# Point Mutations in a Minibinder Against a RimI-like Acetylase

The target is the ribosomal protein S18 acetylase RimI-like enzyme from Kribbella steppae.

Target sequence: MRIDHTGPVAAAKVPADIVVRRGAFDDASRRAAHGVLIASFRGQFGFVPRPHEVWIEEREARATFDWSQLTVLEVNRRAVAIRACSDEYVETENCGYIDMLGVVERFRGRGLATFLLHDAFALDAAAGRTGTIVHVDTNTPTHALRLYHSAGMTTSTAPRRTLPVT

Starting binder sequence: GIVVKARDLDDRGFPELPNPRVDDYLDEILEQVLDRFDVDPRDIEVVYDLRRRILYVRFRDRGYRYVLVFRILPGFAMLIGIYRSR

Computed backbone of the complex, before any changes:
């Protein structure tokens, strides 16, 4: 799915009581981000996380990823949502890409995923990208598809990979 | 013990990027499958598509044929499809 940015995109409004942590530049912040990933998908059949050190290594091995592109949302100093973006489609499409978006179960339904999407759109437009891409497949949950459509995204390209959304 | 072979679906594939260790993902995937399904681990077939980074897990349970489709992502794997037939 894709949304085009034809001009400036207004900064997304931060939800009440949310702190936005942009980037994961030390071990403590990376452990918090990894913890949110695990908590966002915990109990979901077919979710297979790896030890922290393996997650770090595999993230850093990806040439199109940088730790500045990882964002965590906090409530009362507790990490509750995560978004990871990458430059995978910059050379071919001049688009930002969201490769992961998750919300811890008890914090769902508060607009956190919606904020993370609109925040990514604003950041991508400010960086001069012509759009933002997220991939979907035949097993993408209906609530995730509804989230993307409500944010203004449409199906203009065939999906290549699953976006993990809880 | 569980003995399952990963194999390429498409021998035209190039080596994967360093660090996704398919065997480690497979061990945990099989634990989840054995916990949820009534299947002998010796009757599970596993096929790995190196190019697409997709792991197919095939078995029979209670008269149904199952194909579970997993994608190997940086630092985790995720189920992206369940297919069932008679």
């Amino acid at each position: 799915m894709r949304i085009d940015h034809t001009g400036p995109v207004a900064a997304a409004k931060v939800p009440a009581d949310i702190v936005v942590r942009r980037g994961a530049f030390d071990d403590a912040s990376r452990r918090a981000a990894h913890g949110v990933l695990i908590a966002s998908f915990r109990g979901q059949f077919g979710f297979v996380p790896r030890p922290h050190e393996v997650w770090i290594e595999e993230r850093e091995a990806r040439a199109t990823f940088d730790w500045s592109q990882l964002t965590v949302l906090e409530v009362n100093r507790r990490a509750v949502a995560i978004r990871a973006c990458s430059d995978e489609y910059v050379e071919t499409e001049n688009c930002g890409y969201i490769d992961m978006l998750g919300v811890v179960e008890r914090f769902r339904g508060r607009g956190l995923a919606t904020f993370l999407l609109h925040d990514a759109f604003a950041l991508d437009a400010a960086a001069g990208r012509t759009g933002t891409i997220v991939h979907v497949d035949t097993n993408t949950p209906t609530h995730a598809l509804r989230l993307y459509h409500s944010a203004g995204m449409t199906t203009s390209t065939a999906p290549r990979r699953t976006l993990p959304v809880t | 013990g569980i003995v399952v072979k990963a194999r390429d679906l498409d021998d035209r594939g190039f080596p994967e990027l360093p660090n996704p260790r398919v065997d480690d993902y497979l061990d945990e995937i099989l634990e989840q499958v054995l916990d949820r399904f009534d299947v002998d681990p010796r009757d599970i077939e596993v096929v790995y598509d190196l190019r697409r980074r997709i792991l197919y897990v095939r078995f029979r349970d209670r008269g149904y044929r199952y194909v579970l489709v997993f994608r190997i992502l940086p630092g985790f794997a995720m189920l992206i499809g369940i297919y069932r037939s008679r």

Every structure and every binding outcome described here is computed by a model; none has been measured.

1. The first mutant is N19Y. Asn19 of the binder lies in a loop and makes no steady contact with the target. Predicted affinity is essentially unchanged, so the starting design remains the baseline. Tyr19 does find a surface, packing on the target's Glu58 and Ala61, and binder residues Leu79 and Ile80 gain small contacts with Asn139 and Asp137. Probably the new aromatic contact lies at the rim, where it adds little.

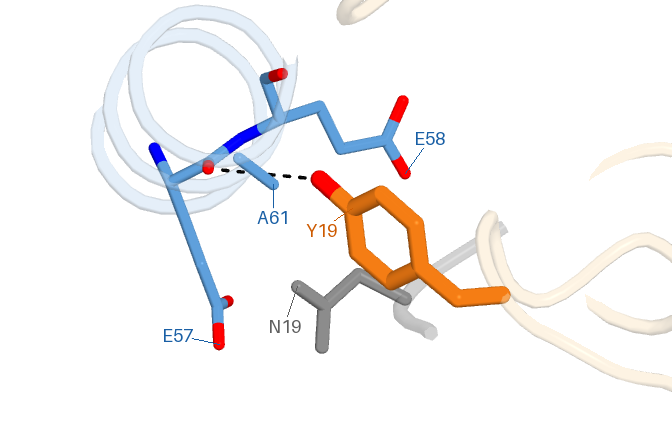
Close-up of N19Y near target residues Glu57, Glu58 and Ala61, with the old side chain gray, the new one orange and the target's residues blue. These views use one predicted model apiece and draw its polar contacts as dashes; some don't hold up in repeat predictions, and the text doesn't count them.

2. The next mutation is A77E. Ala77 sits in the binder's last strand, where its backbone hydrogen-bonds with the backbone of the target's Val48 and its small side chain packs on the same residue. The mutant is far less likely to bind, by the model, and is dropped. Glu77 keeps the backbone pairing and gains a salt bridge with the target's Arg50, but the packing on Val48 is gone, and so is the hydrogen bond from the binder's Tyr25 to Glu58. The likely fault is the larger size of the side chain, its charge, or both; this mutant alone cannot separate them.

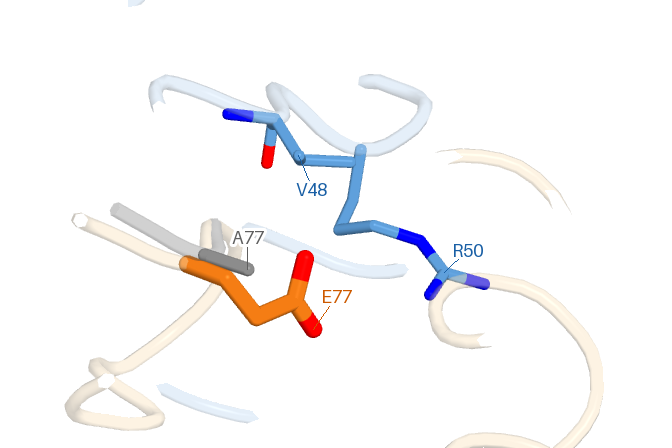
Close-up of A77E beside target residues Val48 and Arg50.

3. E16Y changes another loop residue of the binder. Glu16 has no steady contact with the target. The calculation favors this mutant over the starting design, and it becomes the new baseline. Yet Tyr16 touches nothing on the target either. The differences appear elsewhere: the backbone of the binder's Pro74 now hydrogen-bonds to Arg59, Ile80 packs on Asp137, and the binder's Arg52 comes near Arg161, a pairing of like charges that should not help. The contacts do not explain the gain.

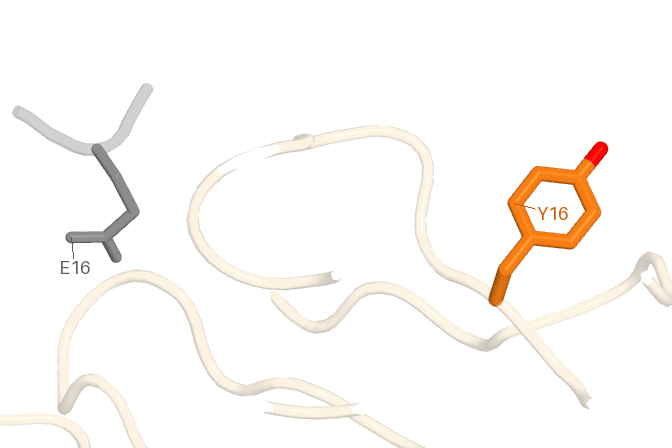
Close-up of E16Y, with the old binder laid onto the new pose and no target residue close enough to be drawn.

4. R36E reverses a charge on the binder's first helix, where Arg36 packs on the target's Phe45. Predicted binding stays level with the baseline, which is kept. Glu36 still packs on Phe45, while the binder's Tyr56 loses its packing on Leu163 and Arg52 no longer sits near Arg161. Since neither Arg36 nor Glu36 pairs with an opposite charge on the target, the sign of the charge may matter little here.

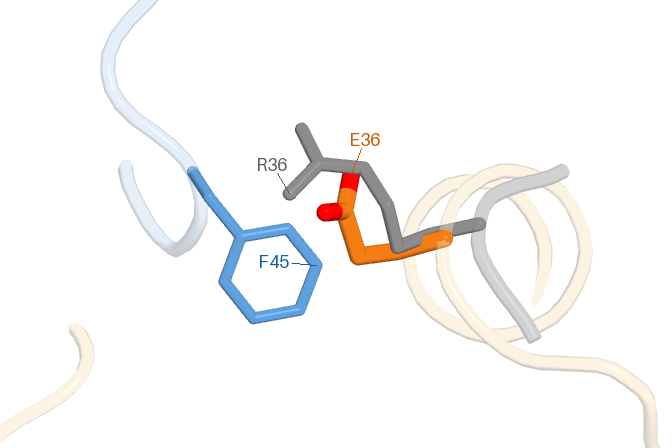
Close-up of R36E at target residue Phe45.

5. F76L trims an aromatic side chain in the binder's last strand. Phe76 packs on the target's Leu37, Phe47 and Met100. By the model, the mutant is about as likely to bind as the baseline, and it is not carried forward. Leu76 still packs on Leu37 and Met100 but gives up Phe47; Tyr25 also loses its packing on Val48, and Pro74 its hydrogen bond to Arg59. A plausible reading is that this greasy pocket accepts another nonpolar side chain, even a smaller one.

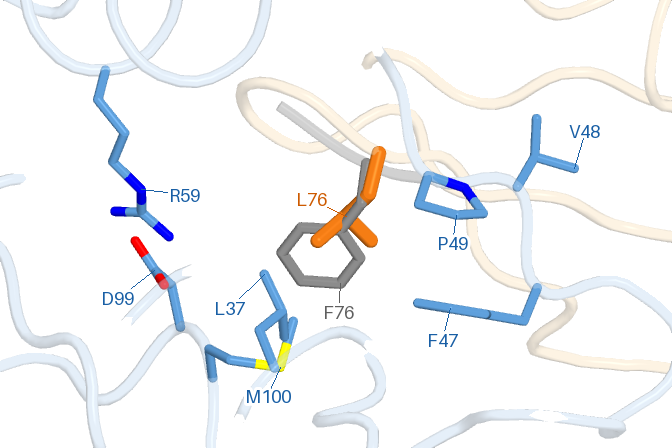
Close-up of F76L among target residues Leu37, Phe47, Val48, Pro49, Arg59, Asp99 and Met100.

6. In E28K, a helix residue of the binder that packs on the target's Val48 changes from acidic to basic. The calculation neither favors nor disfavors the change, and the baseline stands. Lys28 packs on Val48 just as Glu28 does, although the binder's Tyr56 loses Leu163 and Arg52 moves away from Arg161. Val48 is uncharged, so it probably has little preference between the two charges.

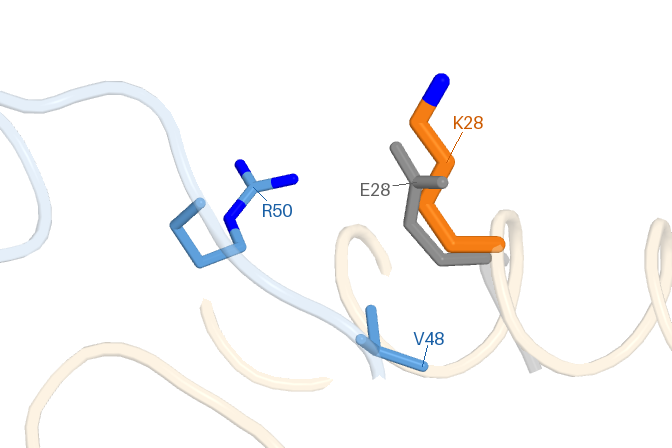
Close-up of E28K near target residues Val48 and Arg50.

7. L79I swaps one nonpolar side chain for another of the same size but different branching. Leu79, in the binder's last strand, packs on the target's Phe45 and Gly46 and pairs with Gly46 backbone to backbone. Predicted affinity does not move appreciably, and the baseline is retained. Ile79 keeps all of those contacts, which fits the close likeness of the two side chains.

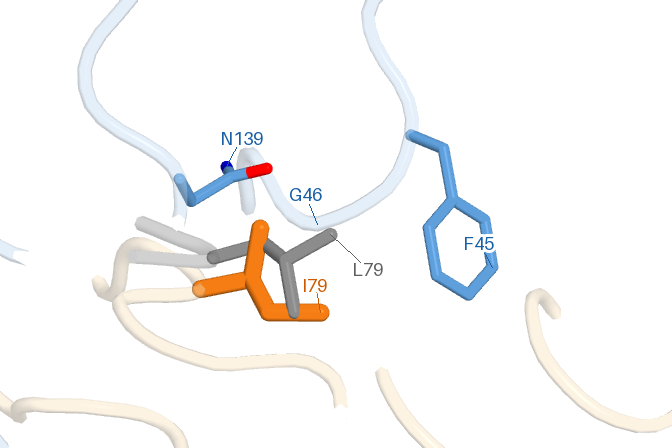
Close-up of L79I with target residues Phe45, Gly46 and Asn139.

8. A77L returns to the position beside Val48, where Ala77 supplies both a backbone hydrogen bond and light packing. Predicted binding is far weaker than the baseline's, and the mutant is set aside. Leu77 keeps both contacts with Val48, but around it Tyr25 loses its packing on Glu58 and Phe37 its packing on Phe45. Leucine carries no charge, so bulk alone may be enough to upset the fit here.

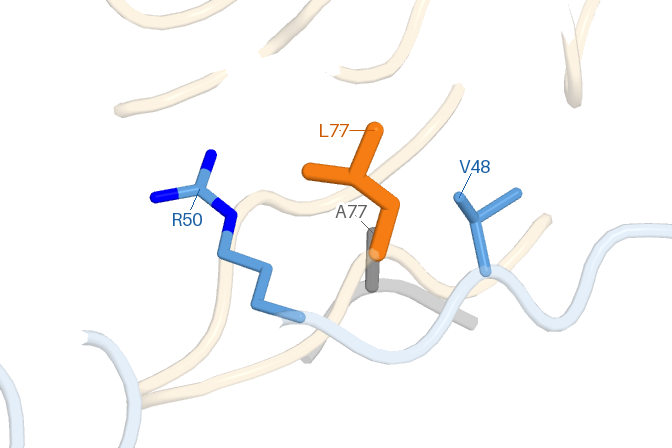
Close-up of A77L beside target residues Val48 and Arg50.

9. F76E places an acid where Phe76 packs on the target's Leu37, Phe47 and Met100. The calculation strongly disfavors it, and the baseline is unchanged. The model finds no reliable placement for this mutant, so its contacts cannot be read. The likely reason is polarity: a charged group gains nothing from such nonpolar neighbors, whereas the leucine tried at this position is tolerated.

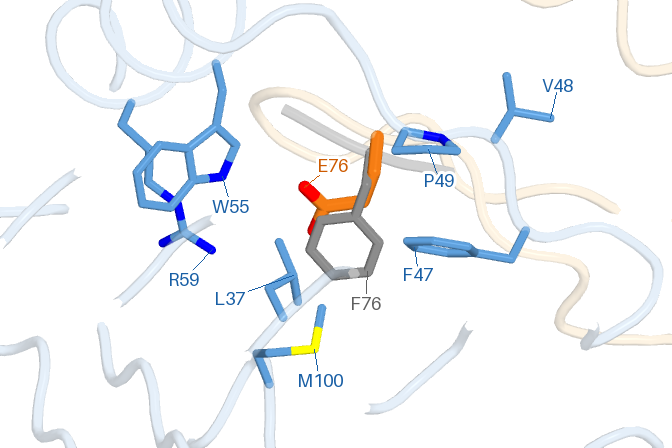
Close-up of F76E among target residues Leu37, Phe47, Val48, Pro49, Trp55, Arg59 and Met100.

10. A77K puts a long, basic side chain where Ala77 packs on Val48 and pairs with its backbone. This mutant, too, is far less likely to bind than the baseline, by the model, and it is not kept. Again no dependable pose emerges, so there are no new contacts to interpret. Lysine shares its size, though not its charge, with the glutamate and leucine tried here, which again points to a shortage of room.

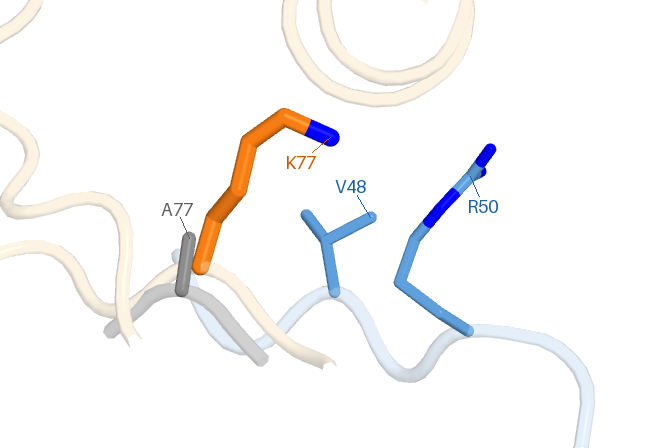
Close-up of A77K beside target residues Val48 and Arg50.

11. L73A shortens a side chain near the end of the binder's fourth strand. Leu73 only grazes the target's Glu58, Arg62 and Asp99. Predicted affinity is higher than the baseline's, and L73A joins E16Y in a new baseline. Ala73 grazes the same three residues, but the binder's Arg71 now forms a salt bridge with Asp99 and a hydrogen bond to its backbone. Ile80 gives up its packing on Asp137, and Arg52 no longer lies near Arg161. Perhaps the smaller side chain leaves Arg71 freer to reach Asp99.

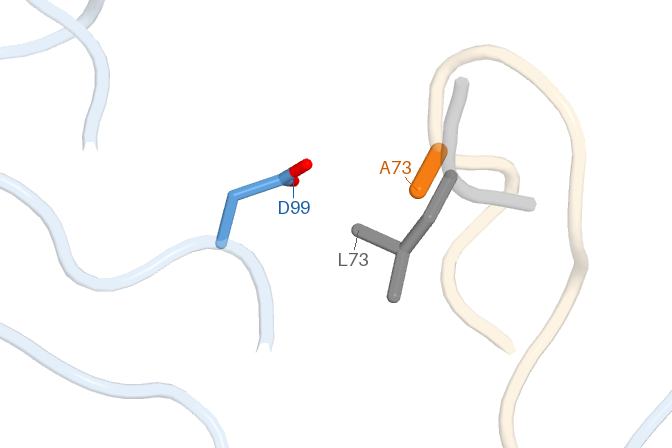
Close-up of L73A near target residue Asp99.

12. A77V tests a modest enlargement at Ala77, which still packs on Val48 and pairs with its backbone. Against the new baseline, predicted binding is far weaker, and the mutation is rejected. Val77 keeps the backbone hydrogen bond but not the packing on Val48; Tyr25 loses its packing on Glu58, and Pro74 its hydrogen bond to Arg59. Even a small increase in bulk seems to be too much.

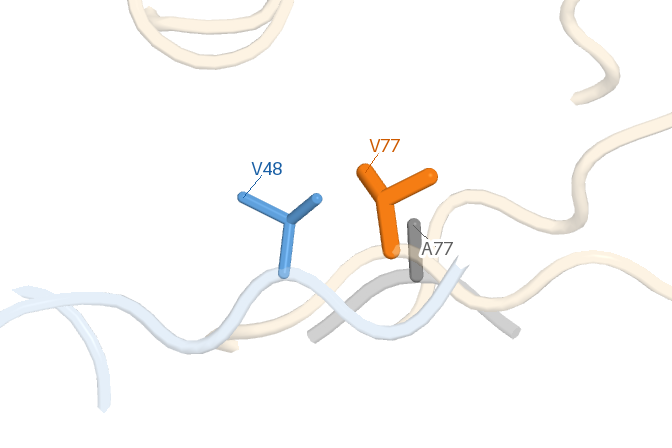
Close-up of A77V at target residue Val48.

13. G81N adds a polar side chain to the binder's last strand, where Gly81 has only a marginal contact with the target's Asp137. The model rates the mutant on a par with the baseline, which stays in place. Asn81 makes a hydrogen bond to Thr138. Why this brings no predicted benefit is not clear from the contacts.

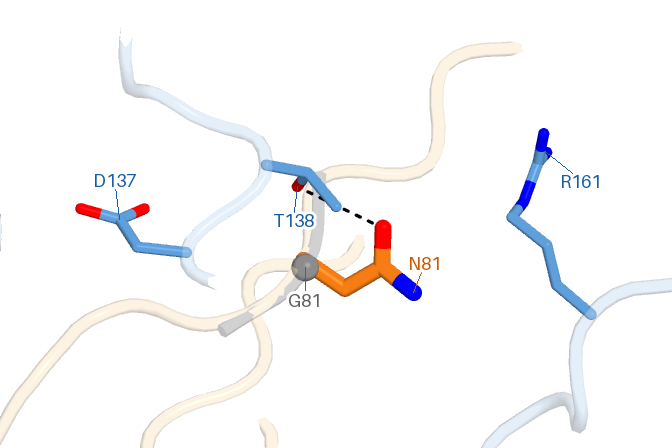
Close-up of G81N near target residues Asp137, Thr138 and Arg161.

14. Q32L replaces a polar residue on the binder's first helix. Gln32 packs on the target's Phe45, and its side chain hydrogen-bonds to the backbone of Gly46 and Phe47. The mutant is less likely to bind than the baseline, by the model, and is not adopted. Leu32 packs on Phe45 and Gly46 but cannot make those hydrogen bonds. Phe37 and Leu68 also lose their packing on Phe45, and Tyr25 its packing on Val48, while Ile80 and Tyr83 gain contacts around Asp137, Thr138 and Asn139. The lost hydrogen bonds are the likeliest cause, since leucine offers only nonpolar contact in return.

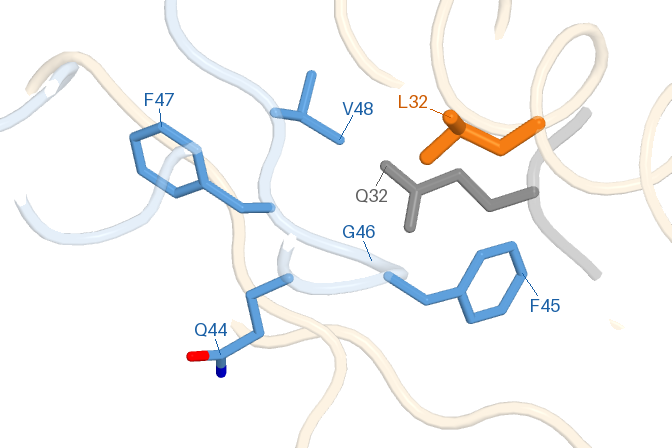
Close-up of Q32L with target residues Gln44, Phe45, Gly46, Phe47 and Val48.

15. G75I adds a branched side chain to a binder loop. The backbone of Gly75 hydrogen-bonds with the backbone of the target's Arg50 and also to Glu58. The calculation disfavors the mutant heavily, so the baseline holds. Ile75 packs on Trp55, Glu58 and Met100, yet the whole binder shifts: the bond to Arg50 survives, but Ile75 loses its bond to Glu58, and Tyr25 loses both its hydrogen bond to and its packing on that residue. Probably the added bulk pushes the loop out of its close fit.

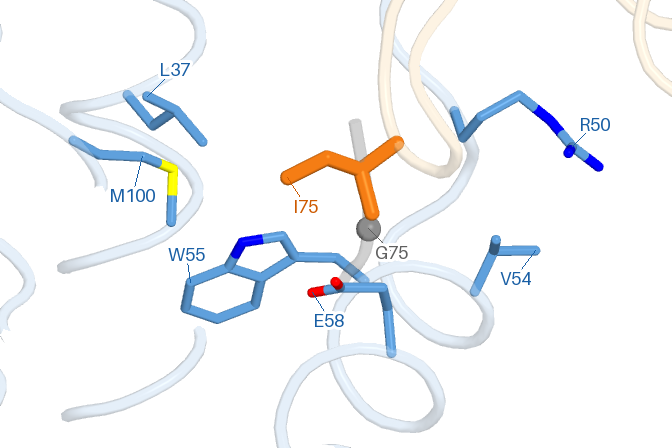
Close-up of G75I among target residues Leu37, Arg50, Val54, Trp55, Glu58 and Met100.

The overall best design is therefore the starting binder with E16Y + L73A, and its predicted binding is far stronger than that of the start.

Final binder sequence: GIVVKARDLDDRGFPYLPNPRVDDYLDEILEQVLDRFDVDPRDIEVVYDLRRRILYVRFRDRGYRYVLVFRIAPGFAMLIGIYRSR

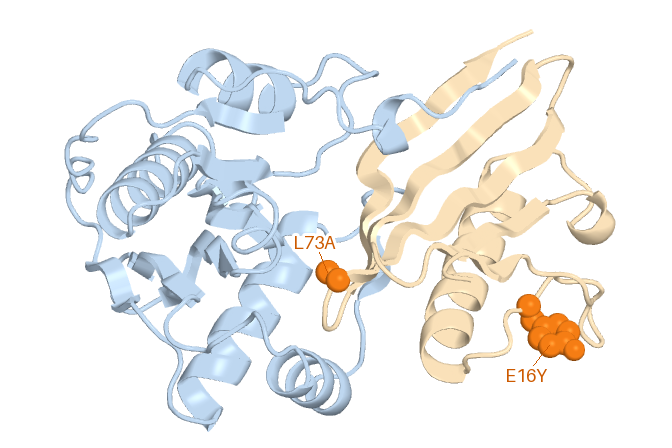
The whole final complex, with the target pale blue, the binder pale orange and the side chains that differ from the start shown as orange spheres.

What the predictions favor is a binder whose last strand pairs closely with the target's Phe45–Arg50 stretch. Position 77, against Val48, should stay alanine: glutamate, lysine, leucine and valine all fare far worse, so size is the common problem, whatever charge may add. Position 75 is best left as glycine, since the one larger residue tried there displaces the binder. Position 76 needs a nonpolar side chain for Leu37 and Met100; phenylalanine and leucine score alike, and glutamate should be avoided. At position 79, either leucine or isoleucine serves.

On the first helix, position 32 calls for a side chain that can both pack on Phe45 and hydrogen-bond to the neighboring backbone, as glutamine does. Positions 28 and 36 tolerate either charge while still packing on Val48 and Phe45.

The Asp99 region appears to reward a basic partner. Arg71 reaches it once position 73 is small, though the model does not prove that this contact causes the gain. Tyrosine at position 16 is also favored, for reasons the contacts leave open. Extra contacts at the edge, such as those of Tyr19 and Asn81, bring no predicted gain: a new contact is worth little by itself, and one that disturbs the central strand is best avoided.